# Designing a minibinder against Culp7

The surface this binder covers on Culp7, a probable carboxylesterase from Mycobacterium tuberculosis, consists of strands offering backbone hydrogen bonds, flanked by helices and loops. The 70-residue binder meets it mainly with one helix and two strands.

Target: MAPGSHLVLAASEDCSSTHCVSQVGAKSLGVYAVNYPASNDFASSDFPKTVIDGIRDAGSHIQSMAMSCPQTRQVLGGYSQGAAVAGYVTSAVVPPAVPVQAVPAPMAPEVANHVAAVTLFGAPSAQFLGQYGAPPIAIGPLYQPKTLQLCADGDSICGDGNSPVAHGLYAVNGMVGQGANFAASRL

Starting binder: MSASKRIMLEFLRQLARRLRRRMREDPELKHVRIILVPSDGDAPTRAELEAADGQKGEKPGPNHIRFFLR

This is the structural model for those sequences.
Amino acid sequence: MAPGSHLVLAASEDCSSTHCVSQVGAKSLGVYAVNYPASNDFASSDFPKTVIDGIRDAGSHIQSMAMSCPQTRQVLGGYSQGAAVAGYVTSAVVPPAVPVQAVPAPMAPEVANHVAAVTLFGAPSAQFLGQYGAPPIAIGPLYQPKTLQLCADGDSICGDGNSPVAHGLYAVNGMVGQGANFAASRL
Amino acid sequence: MSASKRIMLEFLRQLARRLRRRMREDPELKHVRIILVPSDGDAPTRAELEAADGQKGEKPGPNHIRFFLR
């Protein structure tokens, strides 16, 4: 068995009160990478399933943290397909024409109080998603004022540009810094 | 390194630096969880997360790591 390959080591234990405050007076910064079979190929026949898996894992983690660690402030960041997952998981509705049993229900409204910022890099546009039969991303009203969506100039995935190369430039074009500034300002 | 991993690790590096400063300066900001959604199967490893953050973490899991500040 490879227990660490699919799960946080004892994932439910990581959301316990002992993981929020393991030492009296200590401050902590935790990093969680959403566990799903992400693919950089939007044309893949696995695309709907991988996104649903991502929504489920991200939503489960956010809600578990909100319940077990209510004083922890959460920052959600995503790029490309990951930005789509982040946008979908913060929606207030199940997308139209999606089987209700196929996706998690929207997170309860009070969960939004625990998410301080959402930063999206290159989130696919409604036009791009429509080419693959995917619903547009409808960021929920409680998340809209704390969500920053960044689209590199020329990016053909999130914007009207014709440059696939632009979709890869966020680490060097200053936009991850913009996202970091935004997220830090909301905490 | 994939574009996804590069972008998420650089975002983490820049955010963690800012957050550590903020957490040291603000007595009410005690715990932060950064949740990263990668876009391909090349997910960040524990070592890469530690390198981007600039320190060793505690109680690492397969998908998360926790750093304590003083």

All structures and outcomes here come from computation, not experiment. Each variant is compared with the template, the best design so far, and its replacements carry forward only if it becomes the template. Residues are the binder's unless marked as the target's.

## 1. Positions 34 and 35

What do I to Y at position 34 and I to E at position 35 do to the first strand?

Predicted affinity decreases. The binder shifts, losing backbone bonds to target G30, Y32, V75 and G77. A bulky ring and a charge may both fit poorly here.

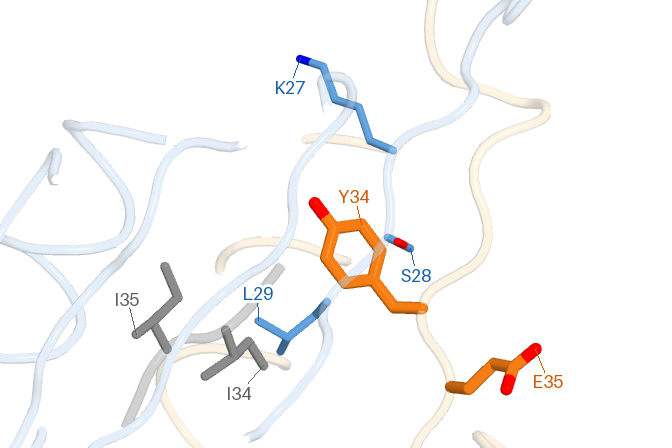
I to Y at position 34 and I to E at position 35 near target K27, S28 and L29 (blue), with old side chains (gray) overlaid on the new pose (new side chains orange). In every panel, a dashed line is a polar contact in that particular model; the text goes by what most predictions agree on, which may be fewer bonds.

## 2. Positions 16 and 35

What about A to L at position 16 with I to Q at position 35?

Predicted affinity holds steady. L16 reaches target L29, while Q35 preserves the strand pairing and hydrogen-bonds to target Q74, suggesting that an uncharged polar group is tolerated.

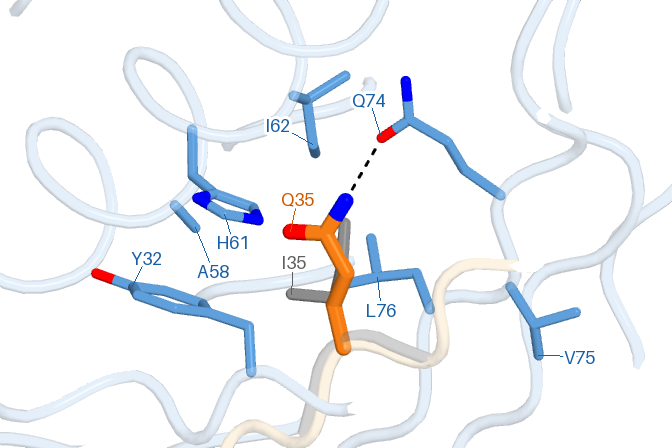
I to Q at position 35, beside target H61, Q74 and L76.

## 3. Position 64

Does H to Y at position 64, in the third strand, matter?

The variant matches the template in silico. Tyrosine adds target G30 and V31 to the existing contact with target Y32, without evident benefit.

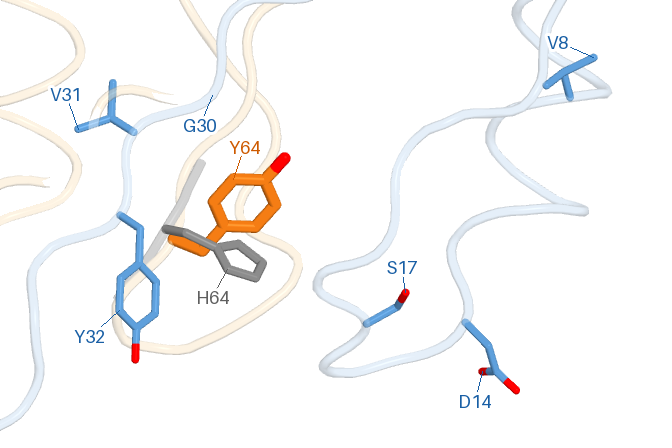
H to Y at position 64, beside target G30, V31 and Y32.

## 4. Positions 60 and 66

How do P to V at position 60 and R to L at position 66 fare?

This is a far poorer predicted binder. Leucine cannot make arginine's hydrogen bond to target H19, and both new residues meet target A26 in a shifted pose.

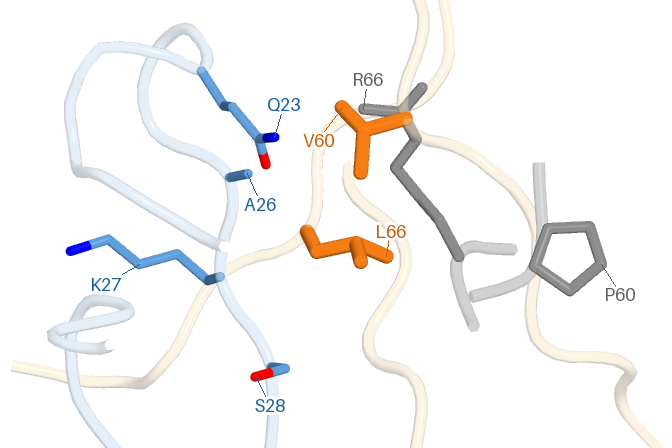
P to V at position 60 and R to L at position 66, overlaid on the new pose near target A26 and K27.

## 5. Positions 10, 31 and 32

What follows from E to V at position 10, H to I at position 31 and V to H at position 32?

Predicted affinity barely moves. V10 keeps glutamate's contacts. Positions 31 and 32 lose hydrogen bonds to target S28 but stay paired with target R73 and G30, which may suffice.

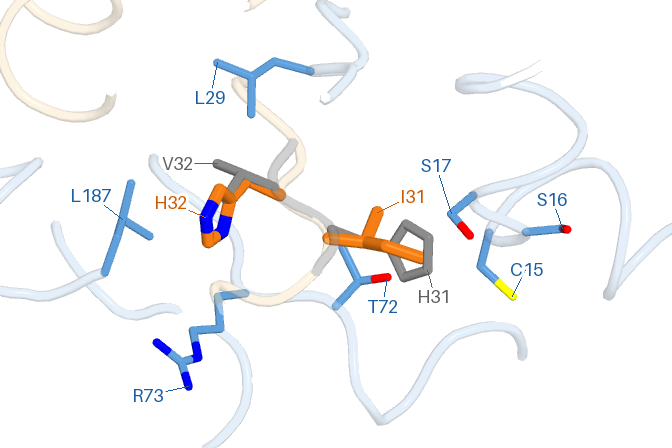
H to I at position 31 and V to H at position 32, near target L29 and R73.

## 6. Positions 39 and 64

And S to D at position 39 with H to F at position 64?

The predicted complex is about as stable. D39 trades a bond to target N40 for bonds to target Y36, S80 and Q81, and F64 covers more surface. Losses elsewhere may offset this.

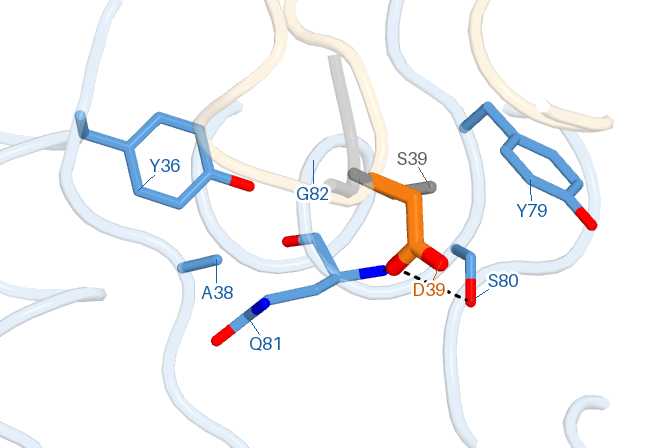
S to D at position 39, beside target S80 and Q81.

## 7. Position 34

What does I to A at position 34 do alone?

Predicted affinity increases, making this the template. Alanine gives up contact with target L29 but retains backbone bonds to target G30 and Y32. The smaller side chain may let the helix settle, as F11 now reaches target V75.

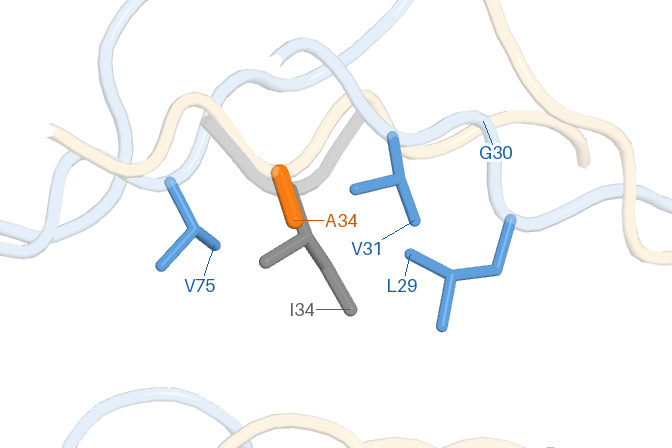
I to A at position 34, near target L29, V31 and V75.

## 8. Positions 26, 27, 31 and 49

What comes of D to W at position 26, P to W at position 27, H to A at position 31 and L to F at position 49?

The variant underperforms in silico. Neither loop tryptophan finds much to hold, and F49 simply keeps target V31. A31 loses histidine's bond to target S28 and contact with target T72, possibly part of the cost.

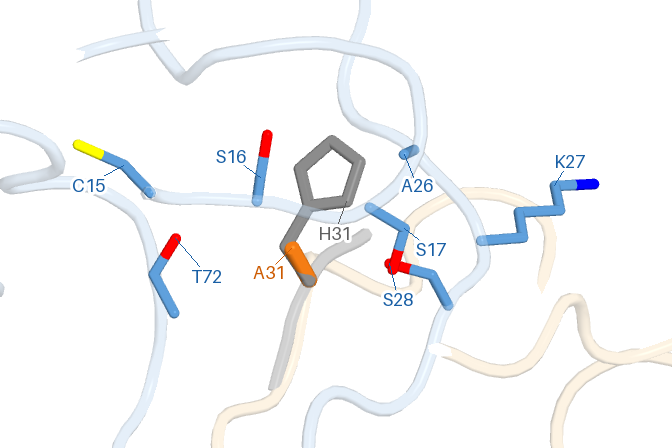
H to A at position 31, near target S28 and T72.

## 9. Positions 7, 60 and 65

How about I to T at position 7, P to L at position 60 and I to Y at position 65?

Together they are predicted to stabilize the complex, and they enter the template. T7 exchanges target Y170 and A171 for F121. The other positions, previously unengaged, now participate: L60 touches target H19 and Y65 pairs with the backbone of target V31.

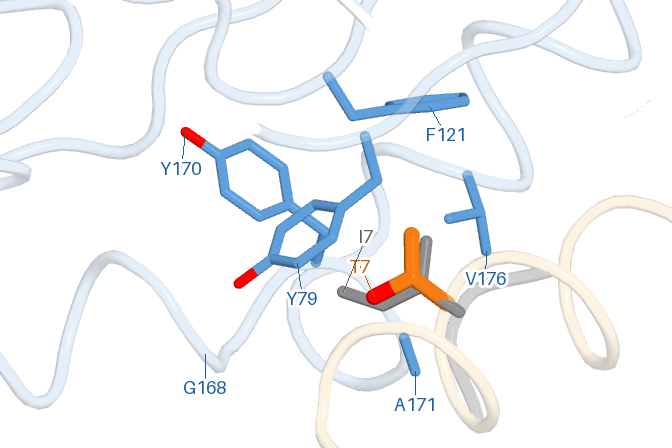
I to T at position 7, near target Y79 and F121.

## 10. Position 60

Does L to Q at position 60 change anything?

Predicted affinity decreases. Glutamine stays against target H19 and even adds a hydrogen bond, so the local contacts do not explain the decline.

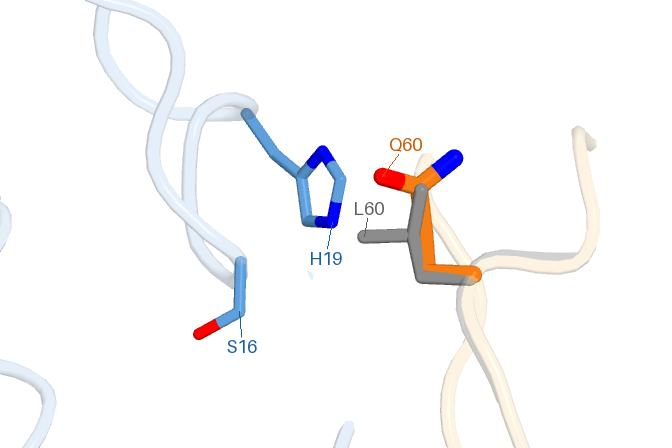
L to Q at position 60, beside target S16 and H19.

## 11. Positions 34, 66 and 69

What of A to H at position 34, R to L at position 66 and L to D at position 69?

This is probably a poorer predicted binder. H34 puts a polar ring among target L29, V31 and V75, L66 drops the bond to target H19, and D69 loses its pairing with target K27.

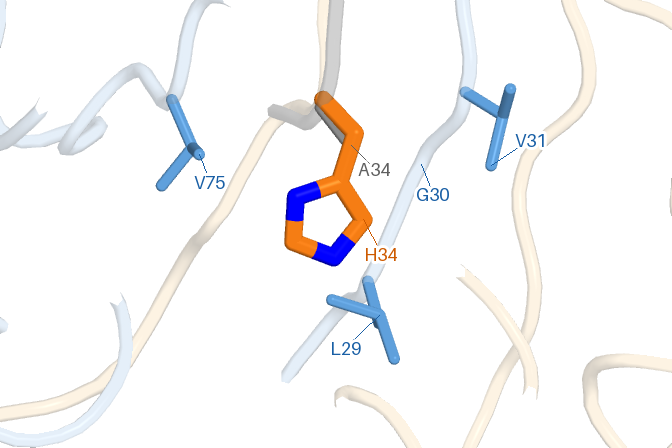
A to H at position 34, among target L29, V31 and V75.

## 12. Positions 33, 64, 69 and 70

How do R to V at position 33, H to F at position 64, L to M at position 69 and R to N at position 70 combine?

The variant outperforms the template in silico and replaces it. V33 sheds arginine's bonds to target H19 and H61, while F64 spreads onto both and target M65. Since F64 brings no gain in variant 6, it may need the space arginine vacates. M69 keeps leucine's contacts, and N70 adds bonds to target G25 and K27.

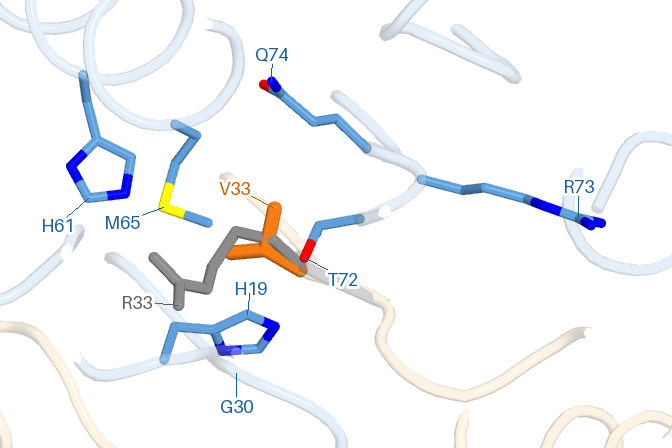
R to V at position 33, near target H19, H61 and M65.

## 13. Positions 35, 63, 65 and 70

What happens with I to Y at position 35, N to V at position 63, Y to K at position 65 and N to W at position 70?

They are predicted to destabilize the complex. Y35 stays paired, but the third strand apparently slips: V63 leaves target A33, K65 pairs with target K27 and L29 instead of V31, and W70 moves to target C15.

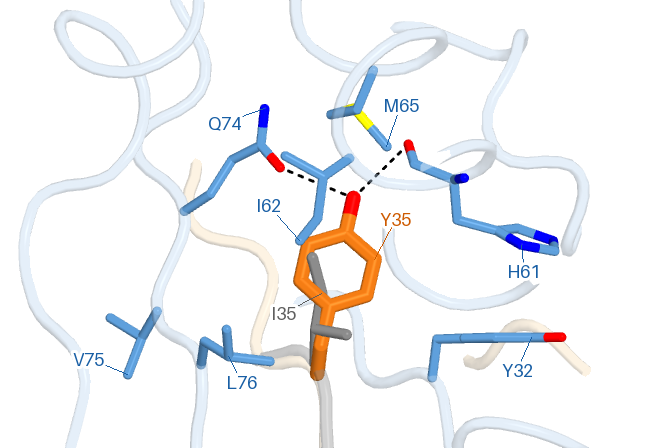
I to Y at position 35, beside target H61 and Q74.

## 14. Positions 3 and 33

And A to V at position 3 with V to E at position 33?

Predicted affinity decreases. V3 adds target G168, while E33 bonds to target H61 but loses target T72 and Q74. A charge may be unwelcome beside target M65.

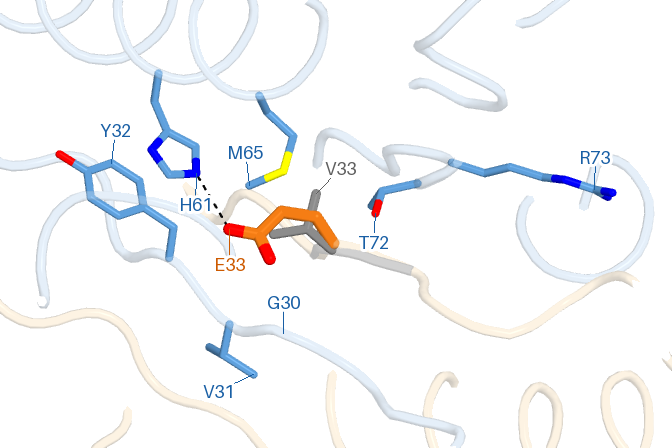
V to E at position 33, near target H61 and M65.

## 15. Position 38

Does P to G at position 38 make a difference?

Predicted affinity is essentially unchanged. The loop keeps its bond to target Y36 and adds one to target G82, perhaps offset by glycine's flexibility.

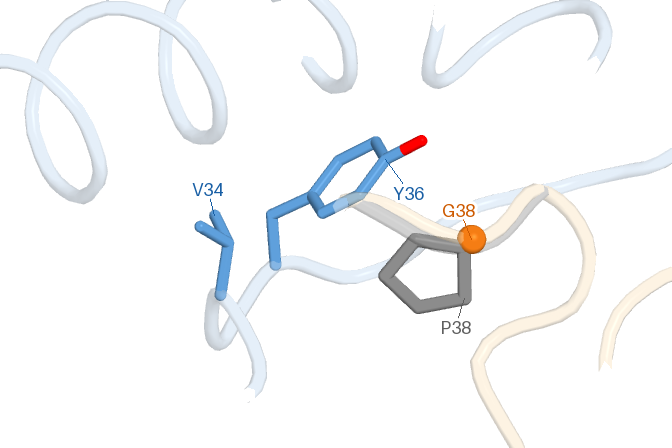
P to G at position 38, beside target V34 and Y36.

## 16. Positions 39, 40 and 68

What about S to G at position 39, D to P at position 40 and F to N at position 68?

This is a comparable predicted binder. G39 pairs with target Y79 and P40 meets target S39 and N40, while N68 loses target A26.

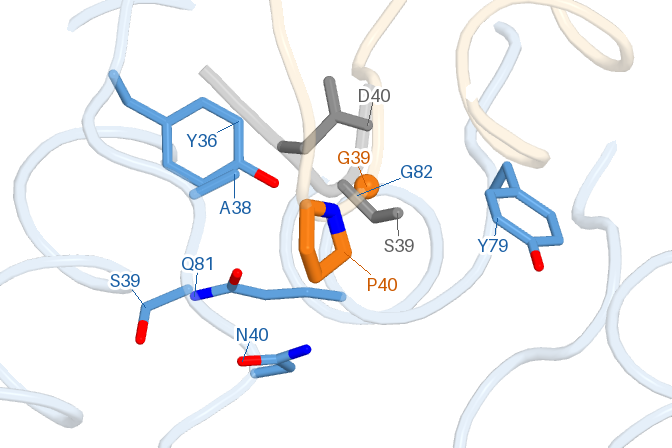
S to G at position 39 and D to P at position 40, near target N40 and Y79.

## 17. Positions 19 and 53

How do L to V at position 19 and D to V at position 53, both in helices, perform?

Predicted affinity increases slightly, and both join the template. V19 loses target L29 and V53 has no lasting partner, so their contacts leave the gain unexplained.

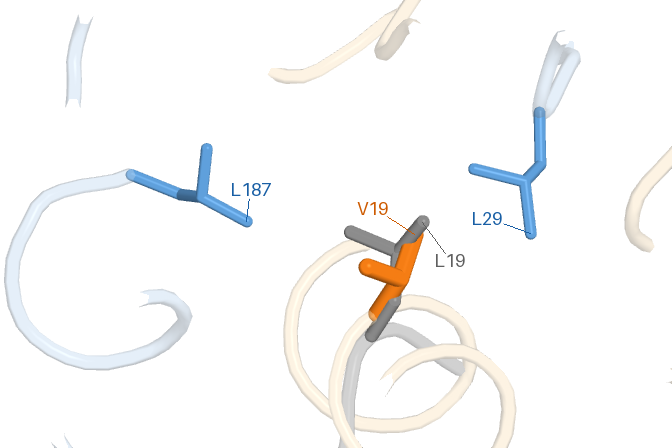
L to V at position 19, near target L29 and L187.

## 18. Positions 3, 30, 31 and 34

What results from A to E at position 3, K to P at position 30, H to S at position 31 and A to I at position 34?

The variant performs similarly in silico. E3 moves from target Y79 to G168. P30 loses a backbone bond to target S28, which S31 still holds. I34 regains target L29, with any cost perhaps masked by the other replacements.

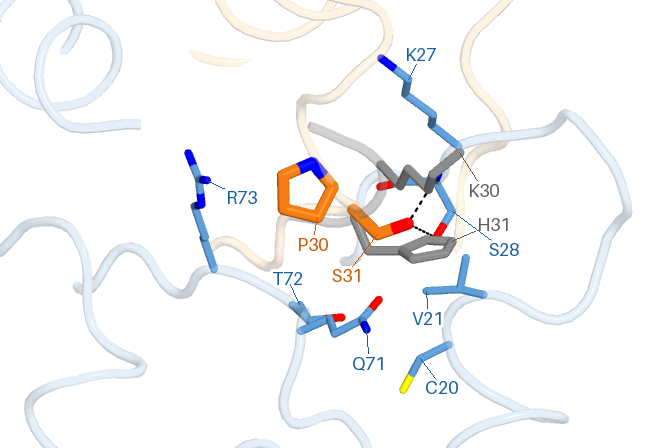
K to P at position 30 and H to S at position 31, near target S28 and R73.

## 19. Positions 4, 8, 31 and 34

What do S to V at position 4, M to Q at position 8, H to Y at position 31 and A to V at position 34 bring?

Predicted affinity stays about level. Q8 loses methionine's contacts around target Y79, and Y31 loses the bond to target S28. V4 still touches target Y79, and backbone pairing at positions 31 and 34 survives.

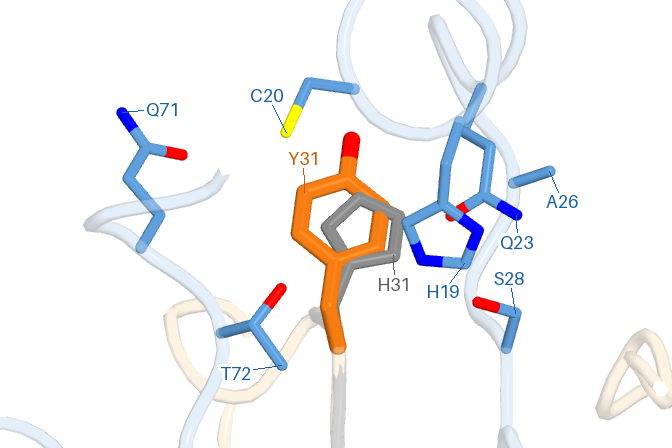
H to Y at position 31, near target H19, Q23 and T72.

## What Culp7 wants from a binder

Variant 17 is the best overall, a far better predicted binder than the start.

Final binder: MSASKRTMLEFLRQLARRVRRRMREDPELKHVVAILVPSDGDAPTRAELEAAVGQKGEKLGPNFYRFFMN

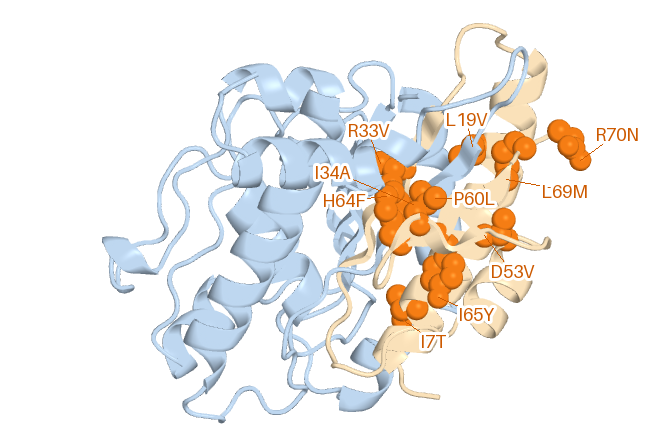
The final complex, with the target pale blue, the binder pale orange and side chains differing from the start as orange spheres.

The predictions favor intact backbone pairing along positions 30 to 37 and 63 to 69, with the helix laying F11 against target F121 and V176 and bonding R18 to target N181.

They favor small alanine at position 34, isoleucine or glutamine at 35, and leucine over glutamine at 60. Valine at 33 with phenylalanine at 64, and threonine at 7 with tyrosine at 65, are supported only within groups of replacements. Arginine at 66 seems worth keeping, while loop positions 38 to 40 tolerate change.

They lean against rings at position 34, glutamate at 33 or 35, and combinations that pull either strand out of register.